Engineer: What is the target, and where does the binder sit?

Analyst: It is a DUF305 domain-containing protein from a viral metagenome, possibly just one domain of it. The site is a mostly helical, largely hydrophobic surface with a polar patch at one end. Every structure and binding outcome here is a prediction, with no measurement behind it.

Engineer: The target sequence is: MTNDVTNIRNSLGKLYISTIMAFLMGIVEVMMHDFYSGVLSLQYYIPLFVILGTLYYLYKKQYKVNDKEYLNEMIEHHSMALLTSDEILKKTKDDNMILLADSIIKGQQKEISIMKQMVQNMS

The starting minibinder, 78 residues long and our current lead, is: SEAARAHGRHYGSVLRASIRSLLDLIEEAVREGADPEVIDILAEPARYGIDVSRREAEPDELPPVEALARRLERILAQ

A model of the two together, with the target as the first chain:
């Protein structure tokens, strides 16, 4: 499930990159021919740069959302590890397992707190 | 001149190809359910690029430009 959502977003991200590259190549093509011809074809540069700027802005904005999605995914996975550690604590009589599970719980609770703070600061 | 007309046709075809890529992006963004605000932000410069293409086109280049315009409107009507 998570992989399917990530694959969809990666596909759109690849389209952003390929579209940005198309406009960059368009600018280079016009620049090369203008240089060779000794003219300035401003009517073609303006739309190419305006669209490129818009694409770059939106691409950068979506990149920050990807960081937030990573953090939310890690928070979820850490929460599952807390549940598993709580379950083994109910069952185990092994002192070494108790120490390990307690250590995991404390460490991952701290990491969850940090990640939640990071997500909150992204808003 | 013939050379100037050939350069204009080349630049026109470059701009149309770039706009086609942008329409591919807008279409995928609509299909994926992107925020309508994002779609609008992408669509406005696409319209501008199509308007420039229309102004700079020779008469025989207008059908491909109008096809881009119709495609954009079909995408946005979804």
């Amino acid at each position: 499930m998570t992989n399917d959502v990530t694959n969809i977003r990666n596909s759109l991200g690849k389209l952003y990159i390929s579209t940005i590259m198309a406009f960059l190549m368009g600018i280079v093509e016009v620049m090369m021919h203008d240089f060779y011809s000794g003219v300035l074809s401003l009517q073609y540069y303006i739309p190419l740069f305006v669209i490129l700027g818009t694409l770059y802005y939106l691409y950068k904005k979506q990149y920050k959302v990807n960081d937030k999605e990573y953090l939310n995914e890690m928070i979820e996975h850490h929460s599952m590890a807390l549940l598993t550690s709580d379950e083994i604590l109910k069952k185990t009589k092994d002192d070494n397992m108790i120490l390990l599970a307690d250590s995991i719980i404390k460490g991952q609770q701290k990491e969850i707190s940090i990640m939640k703070q990071m997500v909150q600061n992204m808003s | 001149s013939e050379a100037a007309r050939a350069h204009g046709r080349h630049y026109g075809s470059v701009l149309r190809a770039s706009i086609r890529s942008l329409l591919d992006l807008i279409e995928e963004a609509v299909r994926e359910g992107a925020d309508p605000e994002v779609i609008d932000i992408l669509a406005e410069p696409a319209r501008y690029g199509i308007d420039v293409s229309r102004r700079e086109a020779e008469p025989d280049e207008l059908p491909p430009v109008e096809a881009l315009a119709r495609r954009l409107e079909r995408i946005l009507a979804q």

Does Ile19Ala with Ser21Thr in the binder leave binding unchanged?

Analyst: No, predicted binding goes down. In the binder's first helix, Ile19 grazes target Phe23, while Ala19 has no lasting contact. Ser21 rests on target Thr19 and makes a backbone hydrogen bond there; Thr21 meets target Ala22 instead. The whole binder shifts, and its Leu25 trades target Leu15 and Tyr16 for Ser18. Neither substitution can be blamed alone.

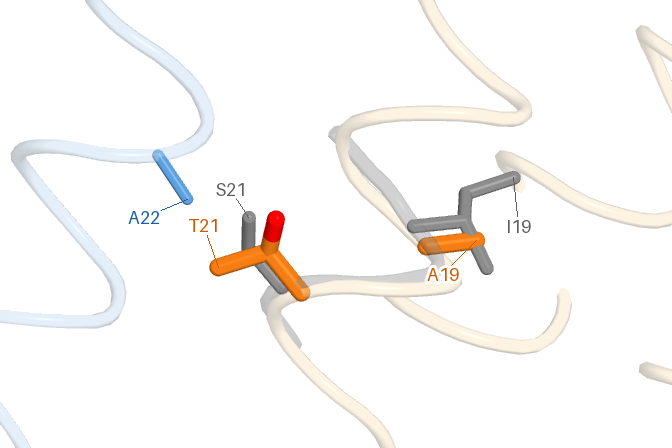
Ser21Thr and Ile19Ala near target Ala22, with the old binder laid onto the new pose, old side chains gray, new ones orange and target residues blue. Throughout, dashed lines are the polar contacts of just the one model drawn; only those that persist from model to model count as bonds in the text.

Engineer: Does Tyr11Trp with Leu42Met favour binding or disfavour it?

Analyst: The prediction disfavours it. Binder Tyr11 nestles among target Val30, His33, Ser41 and Tyr44 and hydrogen-bonds to Asp34, while Leu42, in the binder's second helix, meets target Leu58. The mutant has no reliable placement. Tryptophan may be too bulky for that niche, though methionine could also contribute.

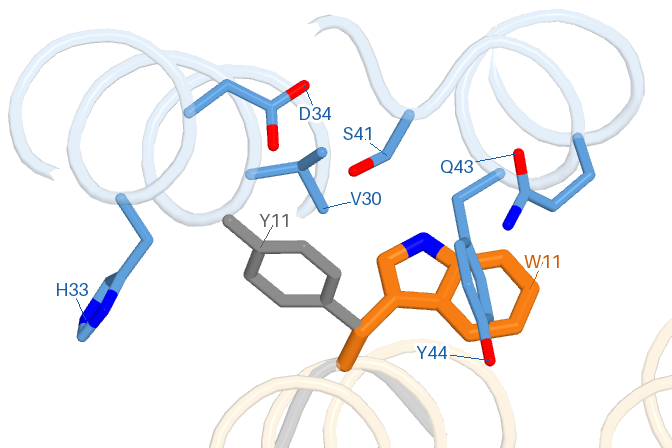
Tyr11Trp laid onto the earlier pose, among target Val30, His33, Asp34 and Tyr44.

Engineer: Suppose Leu25Val and Glu28Asp are introduced. What happens?

Analyst: Binding is expected to weaken sharply. These first-helix residues cover a hydrophobic stretch, Leu25 against target Leu15 and Tyr16, and Glu28 against target Leu12 and Leu15. Both replacements are shorter and may fail to reach it, but the mutant's pose is too uncertain to confirm that.

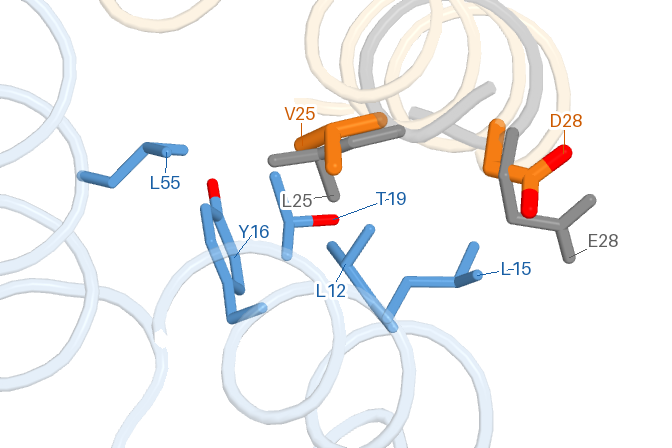
Leu25Val and Glu28Asp beside target Leu12, Leu15, Tyr16 and Thr19.

Engineer: Any binding penalty from Ile19Arg with Glu56Phe?

Analyst: Yes, a large predicted penalty. Binder Ile19 lies at the edge of target Phe23, and Glu56, in the second helix, leans on target Tyr44. No dependable pose emerges afterwards. A charged arginine may suit that hydrophobic edge poorly, but this mutant cannot separate the two effects.

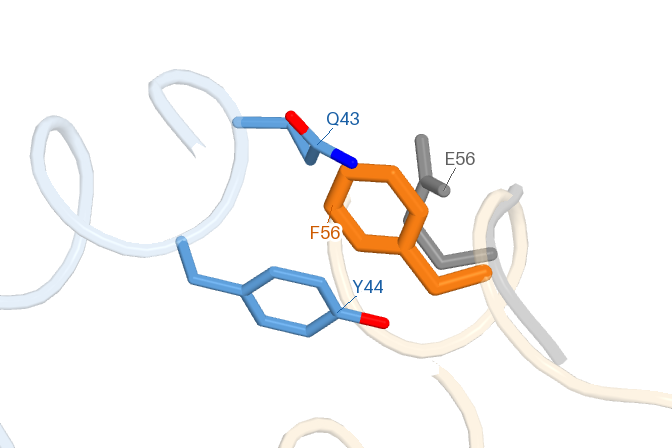
Glu56Phe laid onto the earlier pose, beside target Gln43 and Tyr44.

Engineer: Does Ala29Asp leave binding unchanged?

Analyst: No, computed binding falls steeply. Ala29, late in the binder's first helix, just brushes target Leu12, and with aspartate the binder cannot be placed confidently. A short, charged side chain is probably costly to strip of water next to a leucine.

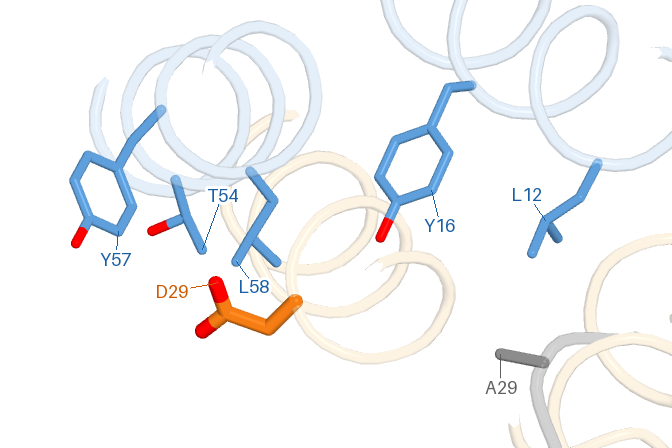
Ala29Asp laid onto the earlier pose, near target Leu12, Tyr16 and Leu58.

Engineer: Do Leu22Ile and Glu28Leu together favour binding or disfavour it?

Analyst: They strongly disfavour it in the model. Binder Leu22 sits mid-interface on target Thr19 and Phe23, and Glu28 lies along target Leu12 and Leu15. The new contacts are unresolved. Isoleucine branches nearer the backbone and may fit poorly, although Leu28 could share the responsibility.

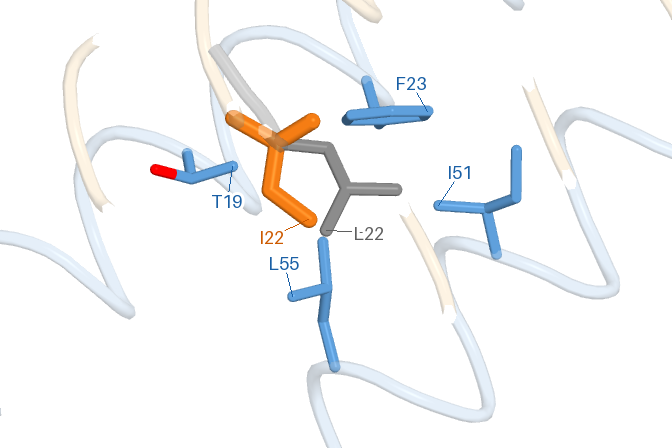
Leu22Ile with target Thr19, Phe23, Ile51 and Leu55.

Engineer: Suppose the binder carries Tyr11Phe. What happens to binding?

Analyst: Little change is predicted, and the current lead stays. Without the hydroxyl, binder residue 11 loses its hydrogen bonds to target Asp34, and its ring lies against target Tyr44 and Leu48. That hydrophobic contact may make up for the lost polar ones.

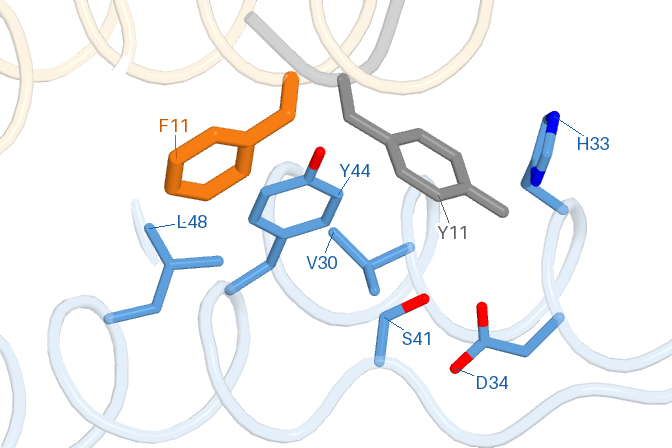
Tyr11Phe among target Val30, His33, Asp34, Tyr44 and Leu48.

Engineer: Any penalty from Leu22His?

Analyst: Yes, a heavy one is predicted. The binder's leucine presses against target Thr19 and Phe23, whereas histidine leaves no trustworthy pose. This substitution comes alone, so position 22 itself is sensitive. A flat, polar ring presumably replaces leucine badly on so nonpolar a surface.

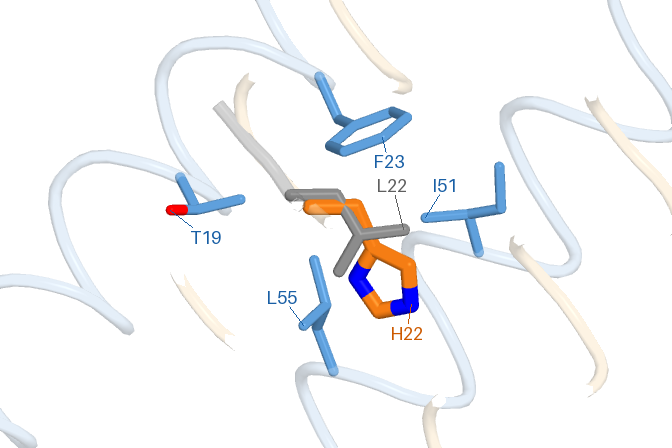
Leu22His with target Thr19, Phe23, Ile51 and Leu55.

Engineer: Does Leu15Phe with Tyr48Asp leave binding unchanged?

Analyst: No, modelled binding drops a long way. The binder's first-helix Leu15 skims target Leu48, and its second-helix Tyr48 covers target Pro47. The mutant's arrangement is uncertain. Aromatic rings stack well on proline, which aspartate cannot imitate, and phenylalanine may crowd position 15; either could matter.

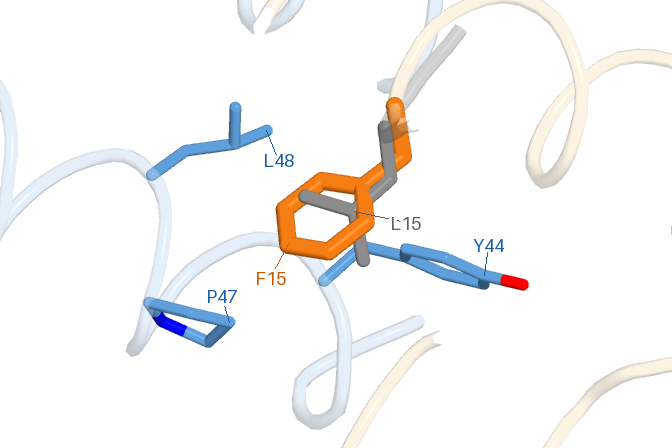
Leu15Phe near target Tyr44, Pro47 and Leu48.

Engineer: Does Glu28Ala with Ala29Gln favour binding or disfavour it?

Analyst: It favours predicted binding, and this mutant becomes the current lead. Binder Ala28 keeps only a faint touch on target Leu12 and Leu15. However, where Ala29 hardly reaches target Leu12, Gln29 lies against both Leu12 and Tyr16 and hydrogen-bonds to the latter. Being longer than aspartate and neutral, glutamine plausibly suits this spot better, though removing Glu28's charge may help too.

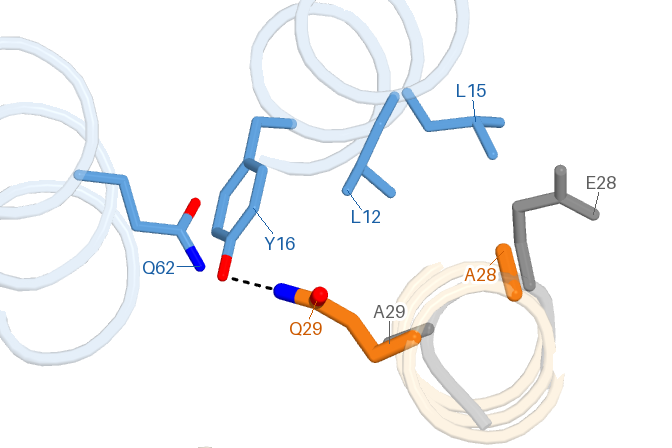
Glu28Ala and Ala29Gln beside target Leu12, Leu15, Tyr16 and Gln62.

Engineer: Suppose Val38Asp and Glu56Phe are added to that lead. What follows?

Analyst: Binding is expected to weaken. In the binder's second helix, Val38 lightly touches target Tyr16, Leu58 and Gln62, while Asp38 forms a salt bridge with target Lys61. Phe56 keeps the glutamate's contacts with target Gln43 and Tyr44. Elsewhere, binder Tyr11 loses its packing against target His33 and Asp34 and its hydrogen bond to the Asp34 backbone. The salt bridge apparently does not offset the pair's costs.

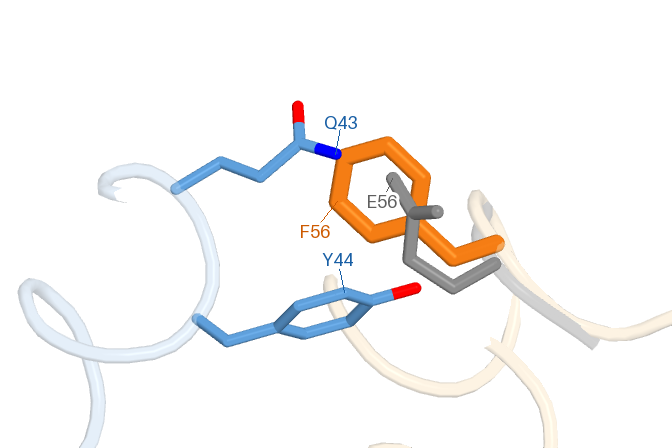
Glu56Phe beside target Gln43 and Tyr44.

Engineer: Any binding penalty from Leu22Glu with Gly49Tyr?

Analyst: Yes, a severe computed penalty. In the current lead, Leu22 contacts target Phe23 and Ile51, and second-helix Gly49 sits just within reach of target Pro47 and Ile51. The mutant finds no convincing pose. Burying a charge and forcing a large ring into a glycine's space are both plausible causes.

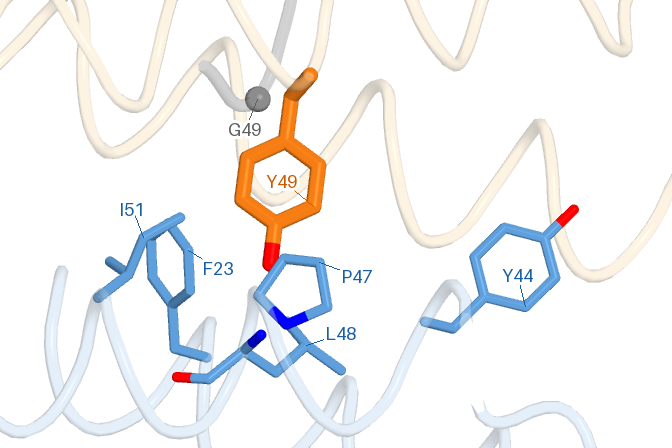
Gly49Tyr among target Phe23, Pro47, Leu48 and Ile51.

Engineer: Does Ile41Thr leave binding unchanged?

Analyst: No, predicted binding goes up, and the substitution joins the current lead. At this second-helix position, isoleucine and the smaller, more polar threonine both rest on target Leu58. Binder Tyr11 meanwhile loses its packing against target Asp34. The contacts do not explain the gain.

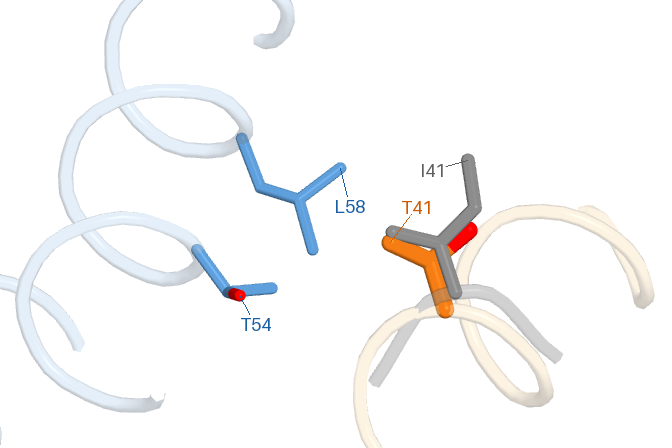
Ile41Thr beside target Thr54 and Leu58.

Engineer: Does His7Gln with Asp24Asn favour binding or disfavour it?

Analyst: The prediction favours it, so both enter the current lead. Early in the binder's first helix, Gln7 keeps the histidine's hydrogen bond to target Ser37. Binder residue 24 loses a charge but has no persistent target contact either way. Binder Tyr11 gains a hydrogen bond to the target Val30 backbone and settles against Asp34 again, while binder His10 and Leu15 lose touch with target His33 and Pro47, respectively. Better seating of Tyr11 may help, but neither substitution can take sole credit.

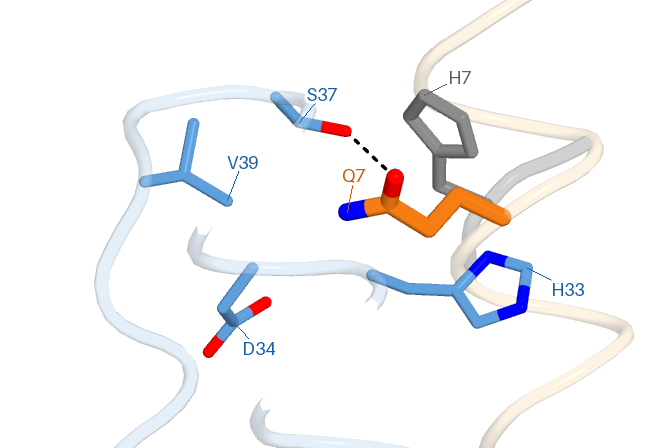
His7Gln near target His33, Asp34, Ser37 and Val39.

Engineer: Suppose Ser18Phe and Glu56Asp go in. What happens?

Analyst: Binding is predicted to weaken greatly. The binder's small first-helix Ser18 fits against target Phe23, and its Glu56 reaches target Gln43 and Tyr44. With no reliable pose for the mutant, crowding at 18 and lost reach at 56 remain only possibilities.

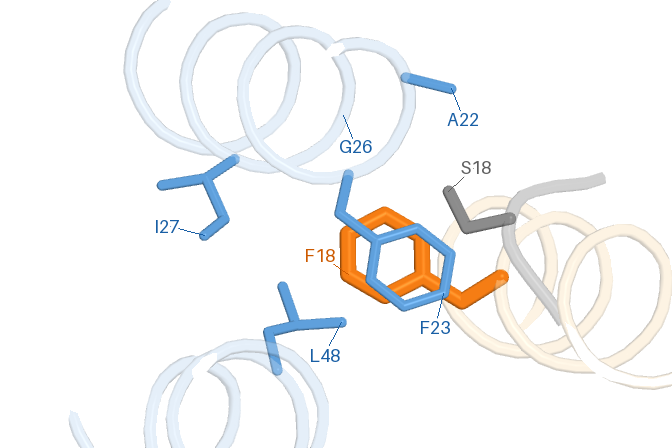
Ser18Phe among target Ala22, Phe23, Gly26 and Ile27.

Engineer: Any penalty from Gly12Phe?

Analyst: Yes, a large one in the model. First-helix Gly12 only grazes target Tyr44, and Phe12 makes no stable contact at all. Binder Gln7 gives up its hydrogen bond to target Ser37 and meets Tyr44. Binder Tyr11 loses target His33 and its bond to the Val30 backbone, gaining target Leu48 and a bond to the Tyr44 backbone. The added bulk seems to displace this end of the helix.

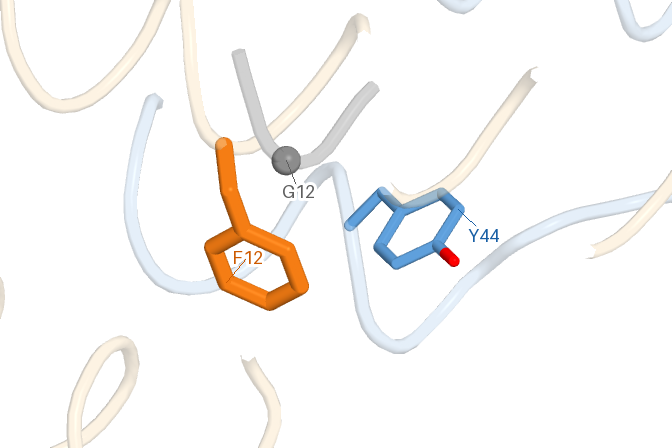
Gly12Phe near target Tyr44.

Engineer: Which design comes out best overall?

Analyst: The one carrying His7Gln, Asp24Asn, Glu28Ala, Ala29Gln and Ile41Thr. Its predicted binding is far better than the start's, and its interface is modelled with confidence. Its sequence is: SEAARAQGRHYGSVLRASIRSLLNLIEAQVREGADPEVIDTLAEPARYGIDVSRREAEPDELPPVEALARRLERILAQ

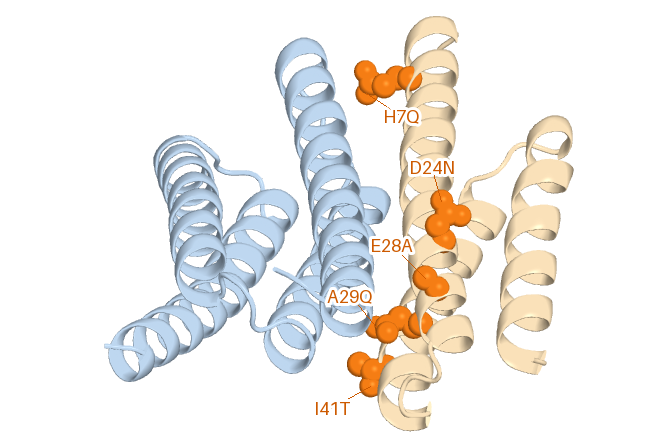
The whole final complex, with the target pale blue, the binder pale orange and side chains that differ from the start as orange spheres.

Engineer: So what does this target want from a binder?

Analyst: The predictions favour two helices, with the first matching polar groups to the polar patch and leucines to the hydrophobic stretch. Binder Gln7 and His10 hydrogen-bond to target Ser37 and Glu29. Binder Tyr11 bonds to target Val30 and Asp34, although phenylalanine does about as well in the starting design. The middle favours leucine at binder position 22, against target Phe23 and Ile51, and probably a small residue at 18 and leucines at 15 and 25, though those three change only in pairs. Farther along, binder Ala28 and Gln29 are favoured together, with the amide reaching target Tyr16.

On the second helix, the favoured design sets Thr41 and Leu42 against target Leu58, Pro45 against target Thr54, Tyr48 and Val52 over target Pro47, and Glu56 beside target Gln43 and Tyr44.

The clearest things to avoid, judging by single substitutions, are a bulky ring at binder position 12, histidine at 22 and aspartate at 29. More tentatively, the paired mutants suggest that predicted binding suffers when charges face the hydrophobic surface, when side chains that reach it are shortened, or when small residues close to it are enlarged.